The target is an archaeal Rieske (2Fe-2S) protein.

Target sequence: MTKIFLANYEEIPENGIKKIDFGGRPSIIIKYKGRIFAYIDVCTHLGGPLNLDNDVLRCEWHDSTFDVITGKAKSGPAPKDSKLIRLPVIIEEGKIYYVYEE

Starting binder sequence: QRVSEDALRRVERILRAAAAGAKAEDVYRRMEELADEIGAKRFAKAFIRVAKRLLEEELRRRGASEERIRREVEGEARFLHALFYTLMQ

Backbone model:
Amino acid sequence: MTKIFLANYEEIPENGIKKIDFGGRPSIIIKYKGRIFAYIDVCTHLGGPLNLDNDVLRCEWHDSTFDVITGKAKSGPAPKDSKLIRLPVIIEEGKIYYVYEE
Amino acid sequence: QRVSEDALRRVERILRAAAAGAKAEDVYRRMEELADEIGAKRFAKAFIRVAKRLLEEELRRRGASEERIRREVEGEARFLHALFYTLMQ
């Protein structure tokens, strides 16, 4: 299993968002109800950036919304069956890692 | 899940056909058929390994530095892993 450090758990506020660069691709890390979720920061409509708006991720361009936990489109012009590209993560010793198996 | 040399060659043929201008619809059909045959997980592994090698070859052909090659190939690999993870959810 390969682990890529993304951020410290404590630096992300509860119900907050951190924008990061993930290998040249803008990405987001969200802390929601103590859990960490990470996605490529690209709306499925036309690629606009996302922000956390209470309990949804909202695109800044045309107001598509996505479920924080699943990344699935909820409302707006994004295709209704689409979902954000998820970065699977683990937390070890207060550090958030993107993980995958080669 | 080991990836066979045959799977790697078949993926390479598909990706090279795409780079040579094959129609997107035909490329996607061939990928789906192979994924159905060998399984989505093995297909994803084969795709990522071949895509990494082809990107590296292209960057070397263009004279990119070893540092740029490493950075871009690793970035592409990380992205493709996230993409296939999402697709297989």

Every structure here is a computed model of target and binder, and every outcome is a prediction drawn from such models, not a measurement.

## Variant 1

What does K52L, in the binder's third helix, do to the starting design?

It is expected to reduce affinity sharply. Lys52 forms a salt bridge with the target's Glu102, which leucine cannot do, and the variant has no reliable modeled pose. A positive partner for Glu102 therefore seems important. The starting design remains the incumbent.

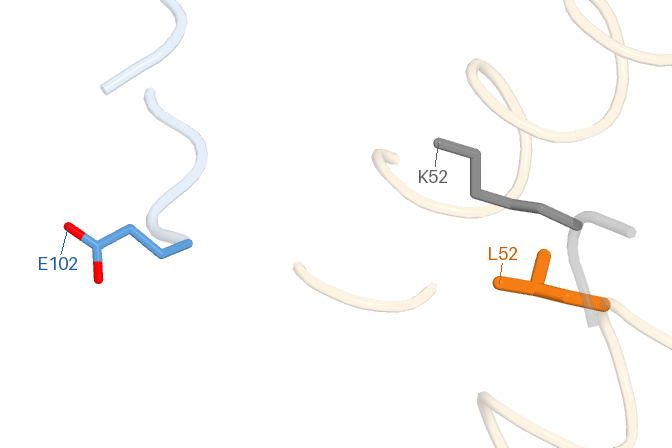
K52L beside the target's Glu102, with the old side chain gray, the new one orange and the target's residues blue. Throughout, dashed lines are the polar contacts of just the one model drawn; the discussion ignores those that don't recur across predictions.

## Variant 2

How does the conservative substitution E74Q, in the fourth helix, fare?

It ranks far lower. The binder's Glu74 has no steady contact with the target, yet swapping its carboxylate for an amide leaves the binder's placement uncertain. The contacts do not explain this.

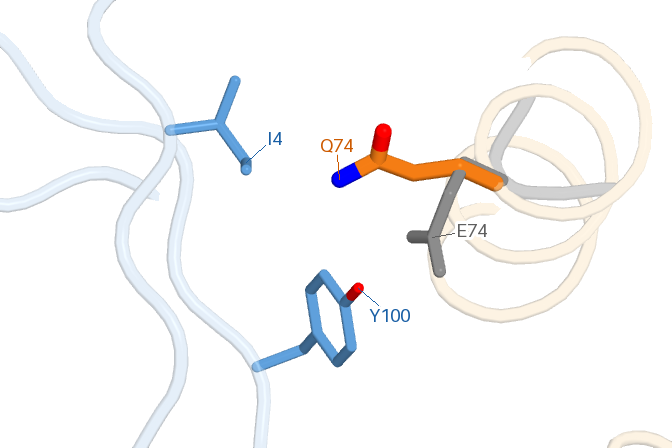
E74Q laid onto the earlier pose, near the target's Ile4 and Tyr100.

## Variant 3

What follows from A82Y, further along the same helix?

The variant underperforms badly in silico, with no convincing docked arrangement. The binder's Ala82 rests against the target's Tyr98 and hydrogen bonds to it through its backbone. Such a close approach probably leaves little room for an aromatic ring.

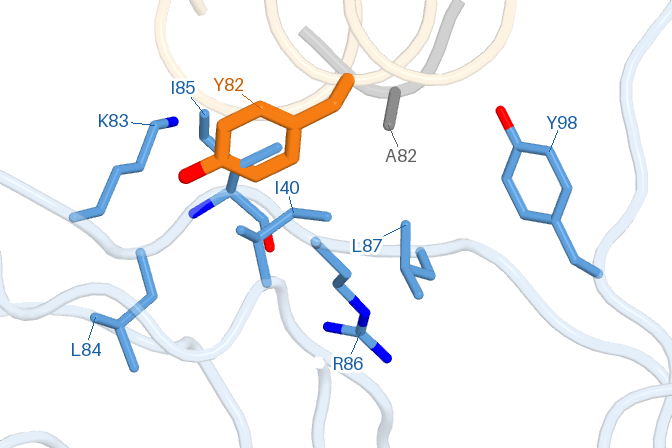
A82Y laid onto the earlier pose, among target residues including Ile40, Ile85, Leu87 and Tyr98.

## Variant 4

Does V27L, in the second helix, make a difference?

Yes, it is expected to enhance affinity. Neither valine nor leucine touches the target steadily, so the interface offers no explanation. The longer side chain might improve packing within the binder. This variant becomes the incumbent.

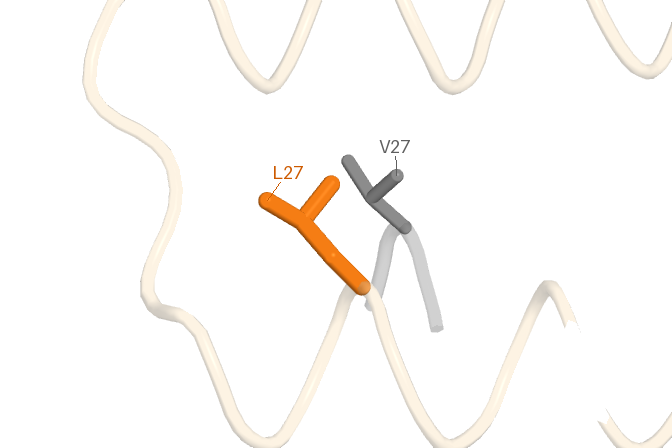
V27L, with no target residue close enough to be drawn.

## Variant 5

What happens when K45G, F79E and Y85Q are combined?

Predicted affinity falls steeply, and no trustworthy pose emerges. In the incumbent, Lys45 in the third helix only grazes the target's Glu102. In the fourth helix, Phe79 lies against the target's Arg25 and Ile85, and Tyr85 against its Arg86 and Pro88. Trading both rings for polar groups plausibly costs packing, and glycine can weaken a helix, but the three effects cannot be separated.

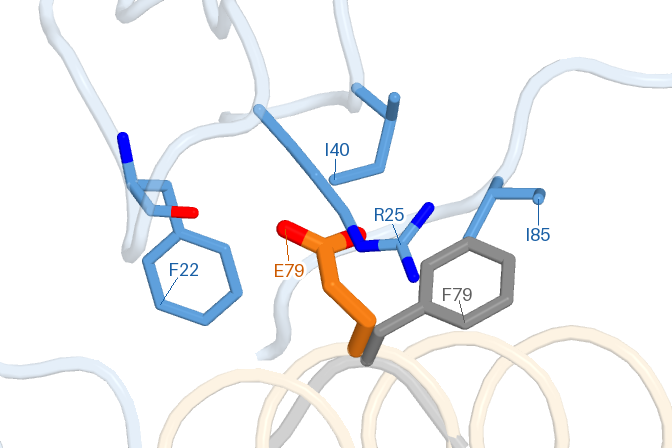
F79E laid onto the earlier pose, near the target's Phe22, Arg25, Ile40 and Ile85.

## Variant 6

How does the set R68E, F79Y and L83I compare with the incumbent?

It ranks far lower, and its position on the target is unresolved. The binder's Arg68, in the fourth helix, has no lasting target contact, while Phe79 and Leu83 both press on the target's Ile85. An added hydroxyl or a beta-branched side chain could disturb that fit, though the charge reversal could also be responsible.

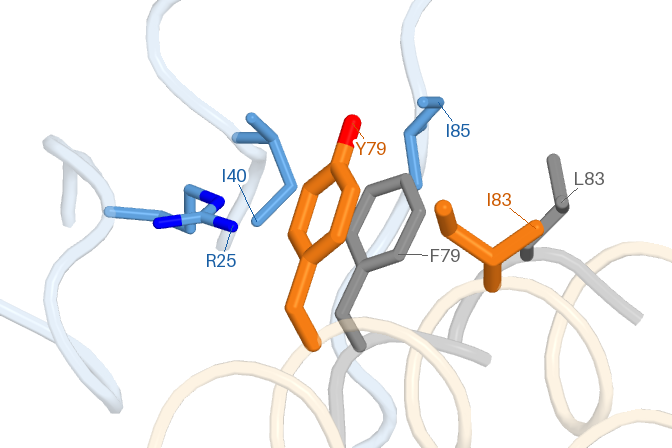
F79Y and L83I beside the target's Arg25, Ile40 and Ile85.

## Variant 7

What is the effect of F79D alone?

A large loss of affinity is predicted, along with the loss of a dependable pose. Aspartate might in principle pair with the target's Arg25, but it cannot cover the target's Ile85 as Phe79 does. This site appears to value a broad nonpolar surface over a complementary charge.

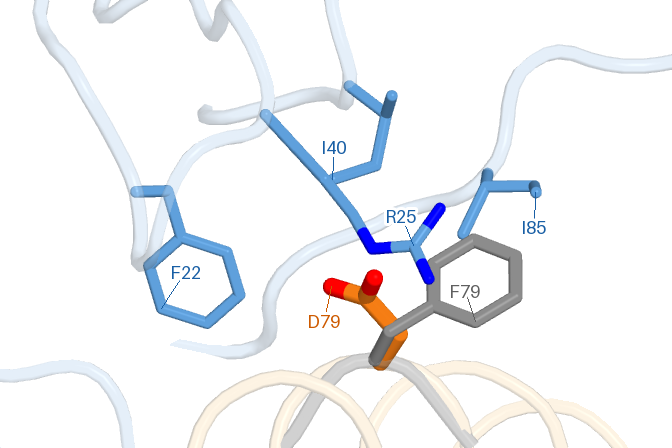
F79D laid onto the earlier pose, near the target's Phe22, Arg25, Ile40 and Ile85.

## Variant 8

Where does A82D rank?

It ranks far below the incumbent, without a credible pose. Aspartate is much smaller than the tyrosine tried earlier, but it would bring a charge to the spot where the binder's Ala82 meets the target's Tyr98. Together, the two results suggest a snug site suited to a small nonpolar side chain.

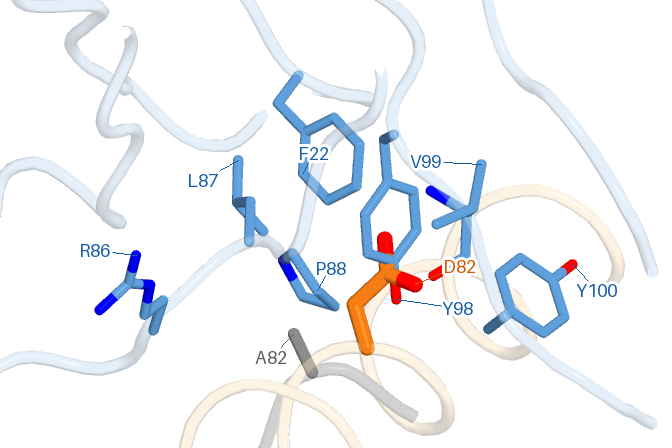
A82D laid onto the earlier pose, among target residues including Phe22, Leu87, Pro88 and Tyr98.

## Variant 9

What does Y85K do?

It underperforms heavily in silico, and the modeled binder finds no clear placement. The binder's Tyr85 offers a flat ring to the target's Arg86 and Pro88. Lysine gives up that surface and would put a positive charge near the arginine, and either change could account for the drop.

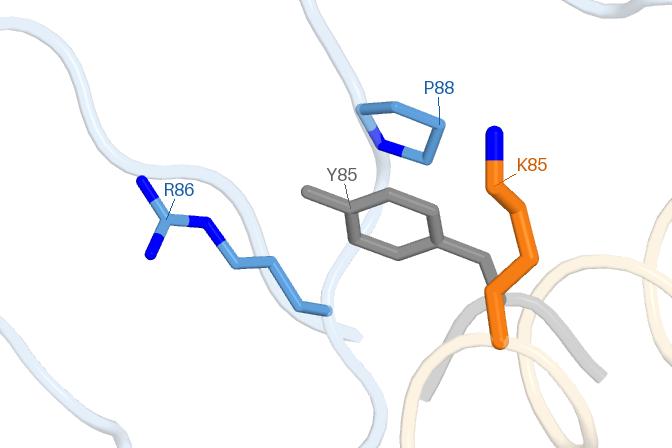
Y85K beside the target's Arg86 and Pro88.

## Variant 10

How do H81R, L83E and Y85L perform together?

They are expected to reduce affinity greatly, and no pose can be trusted. In the incumbent, His81 touches the target's Tyr100 and Glu102, Leu83 its Ile85, and Tyr85 its Arg86 and Pro88. A carboxylate against isoleucine and the loss of the tyrosine ring are both plausible costs, but no substitution is isolated.

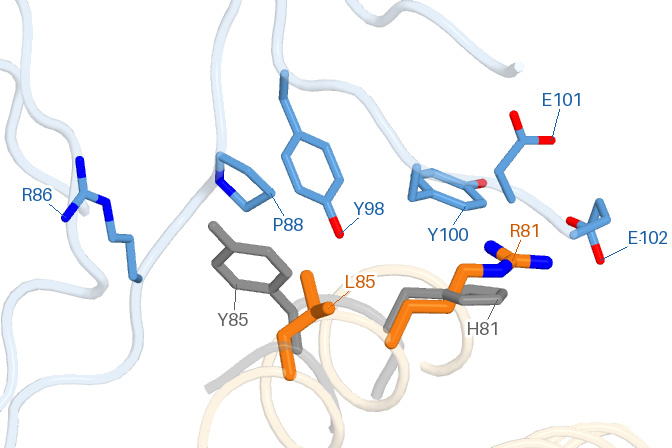
Y85L and H81R laid onto the earlier pose, near the target's Arg86, Pro88, Tyr100 and Glu102.

## Variant 11

What comes of R78M, in the fourth helix?

The variant outperforms the incumbent in silico. The binder's Arg78 lies against the target's Ile4, Phe22, Tyr98 and Tyr100. Methionine gives up Tyr100, keeps the others and reaches Gly23, while the backbone hydrogen bond to Tyr98 survives. A flexible, uncharged side chain likely suits this largely nonpolar patch better. R78M joins V27L in the new incumbent.

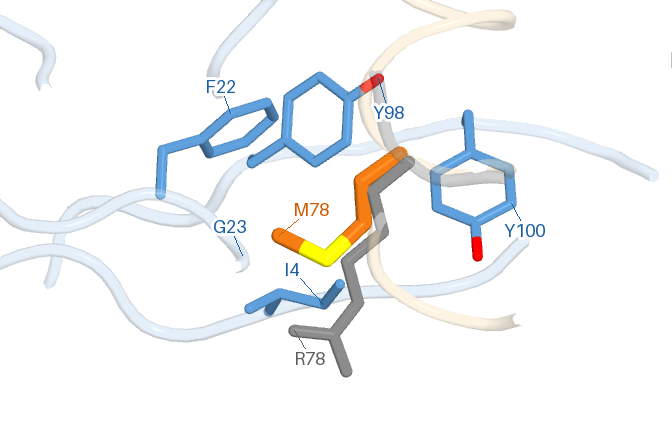
R78M among the target's Ile4, Phe22, Gly23, Tyr98 and Tyr100.

## Variant 12

What is the combined effect of R29E, A77K and H81Y?

Predicted affinity is essentially unchanged. Binder position 29, in the second helix, has no steady target contact either way. Ala77 only brushes the target's Tyr100, whereas Lys77 lies against it and forms a salt bridge with Glu102. The binder's Tyr81 keeps the histidine's contact with Tyr100 and extends to Glu101 and Glu102. More contacts need not mean a better design, although gains and losses may cancel here. The incumbent stays.

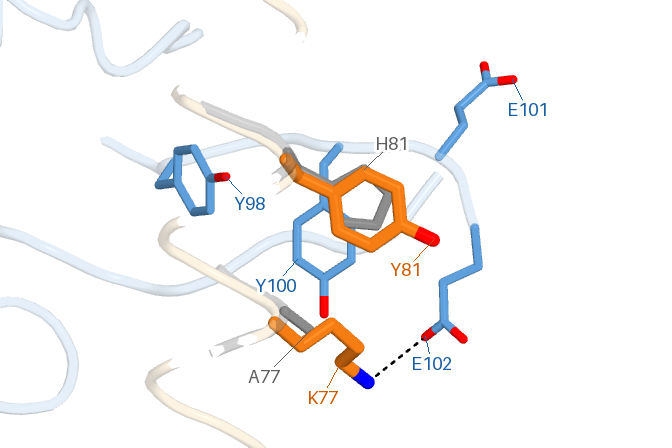
H81Y and A77K near the target's Tyr98, Tyr100, Glu101 and Glu102.

## Variant 13

How does a variant with E76M, M78R and F79Y fare?

It ranks lower. The binder's Glu76 forms a salt bridge with the target's Arg25, which Met76 hardly reaches. Arg78 regains the target's Tyr100 and loses Gly23, while Tyr79 keeps the phenylalanine's contacts with Arg25 and Ile85. Undoing R78M probably contributes, as may the broken salt bridge, and the hydroxyl's effect is unknown.

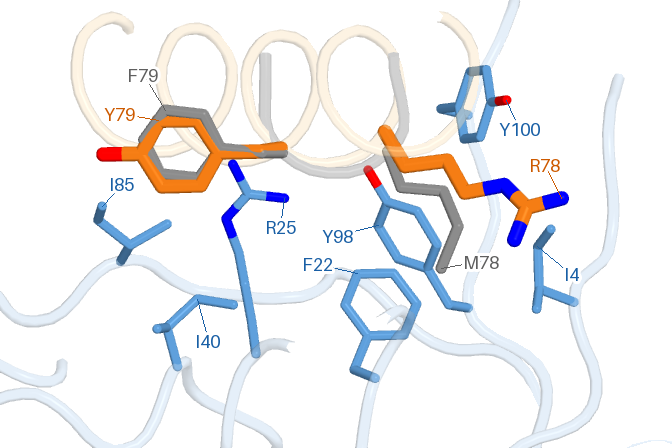
M78R and F79Y among target residues including Ile4, Phe22, Arg25, Ile85 and Tyr98.

## Variant 14

What do K52A, F79Y and H81Y do as a group?

They are expected to reduce affinity. Ala52 cannot form the salt bridge to the target's Glu102. Tyr79 still meets the target's Arg25 and Ile85, and Tyr81 adds Pro88 and Glu101 to the contact with Tyr100. Elsewhere, the binder's Met78 loses the target's Gly23, and Ala82 loses both its packing and its hydrogen bond with Tyr98. The helix seems to sit differently, though no one substitution can be blamed.

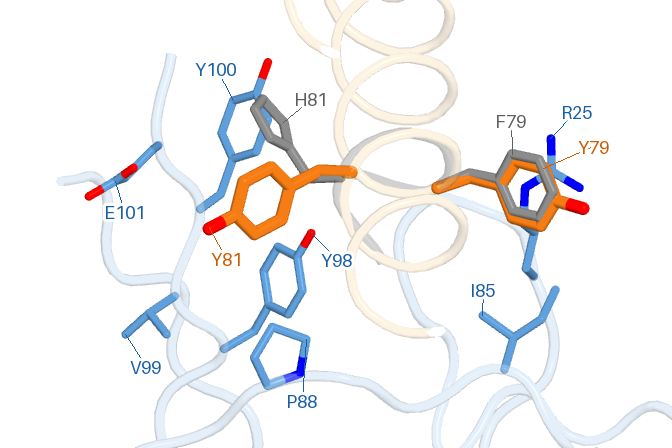
H81Y and F79Y near target residues including Arg25, Ile85, Pro88, Tyr100 and Glu101.

## Variant 15

How does the combination of K52Y, M78F and Y85W compare?

It underperforms by a wide margin in silico and has no well-defined pose. Tyr52 removes a positive partner for the target's Glu102. Phe78 puts a rigid ring where methionine fits among the target's Ile4, Phe22, Gly23 and Tyr98, and Trp85 enlarges the ring facing its Arg86 and Pro88. Lost charge pairing or crowding could be at work, but this variant cannot tell them apart.

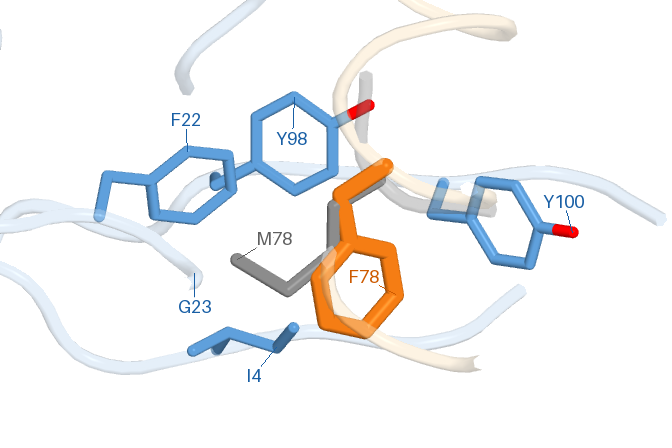
M78F among the target's Ile4, Phe22, Gly23, Tyr98 and Tyr100.

## Variant 16

What does E74I do to the incumbent?

Predicted affinity drops. The binder's Glu74 now makes glancing contact with the target's Ile4, and isoleucine makes no steady contact at all. So faint an interaction explains little. Since glutamine also ranks lower here, the negative charge may matter indirectly.

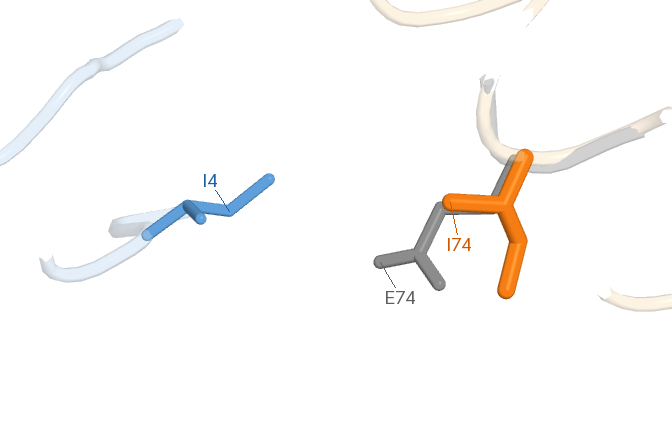
E74I near the target's Ile4.

## Variant 17

What happens with K52L, A77K and Y85W together?

The variant ranks higher. Leu52 gives up the salt bridge to the target's Glu102, but Lys77 forms one of its own and lies against Tyr100, which alanine scarcely touches. Trp85 keeps the tyrosine's contacts with the target's Arg86 and Pro88, using a larger ring.

A reasonable inference is that Lys77 takes over from Lys52, which would explain why K52L is tolerated here and costly in variant 1. No single substitution can be credited with the gain, and all three pass into the new incumbent.

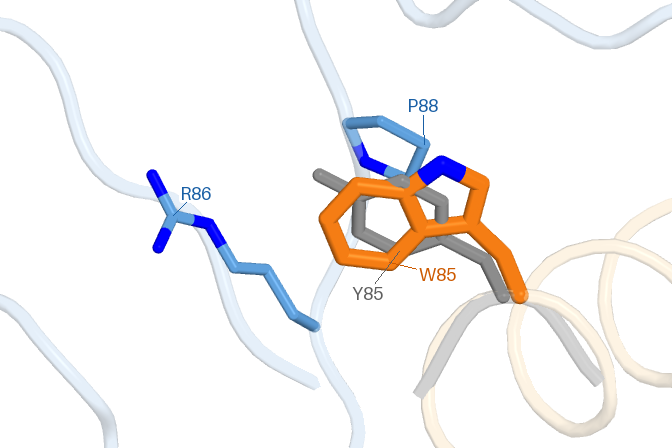
Y85W beside the target's Arg86 and Pro88.

## Variant 18

How do K45G, M78G and L83I fare together?

They underperform in silico. Gly45 loses a marginal contact with the target's Glu102. Gly78 keeps the backbone hydrogen bond to the target's Tyr98 but none of methionine's packing on Ile4, Phe22, Gly23 and Tyr98. Ile83 still meets the target's Ile85, while the binder's Ala82 no longer packs against Tyr98. Uncovering the nonpolar patch is a likely cost, though it is not isolated. The incumbent stays.

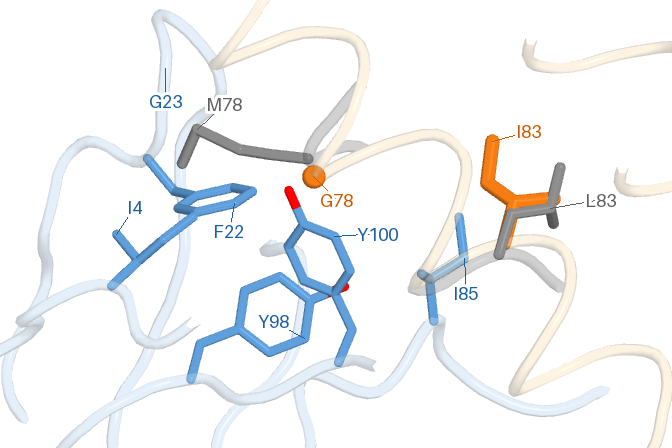
M78G and L83I near target residues including Ile4, Phe22, Gly23, Ile85 and Tyr98.

## What the target wants

The best design overall is variant 17, carrying V27L, K52L, A77K, R78M and Y85W. It ranks far higher than the starting design, and its interface is predicted with confidence.

Final binder sequence: QRVSEDALRRVERILRAAAAGAKAEDLYRRMEELADEIGAKRFAKAFIRVALRLLEEELRRRGASEERIRREVEGEKMFLHALFWTLMQ

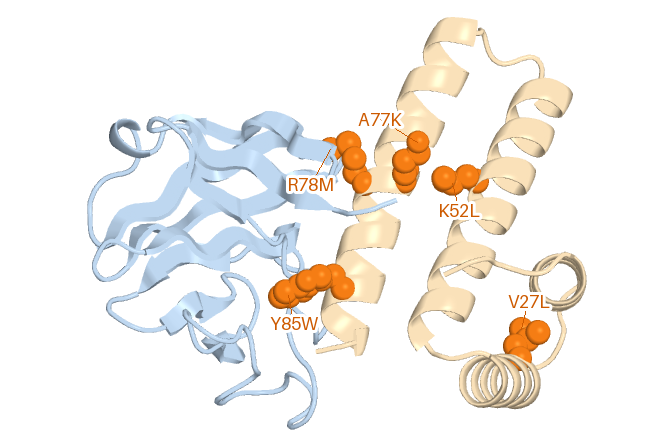
The final complex, with the target pale blue, the binder pale orange and the side chains that differ from the start as orange spheres.

The binder's fourth helix carries the interface. The predictions favor a flexible nonpolar side chain, methionine, at position 78 over the target's Ile4, Phe22, Gly23 and Tyr98. They favor phenylalanine at 79 against the target's Arg25, Ile40 and Ile85, alanine at 82 against its Tyr98, and a large aromatic at 85 against its Arg86 and Pro88. They also favor a lysine within reach of the target's Glu102, which position 77 supplies in the best design.

Other binder contacts are retained with less direct evidence. Glu76 pairs with the target's Arg25, His81 lies on its Tyr100, and Leu83 on its Ile85. Thr86, which is never varied, packs against the target's Lys83 and Ile85 and hydrogen bonds with Lys83 and the backbone of Arg86.

The predictions disfavor acidic residues at binder position 79, bulk or charge at 82, losing the ring at 85, and leaving the target's Glu102 without a positive partner. They also favor keeping the binder's Leu27 and Glu74, for reasons the contacts do not reveal.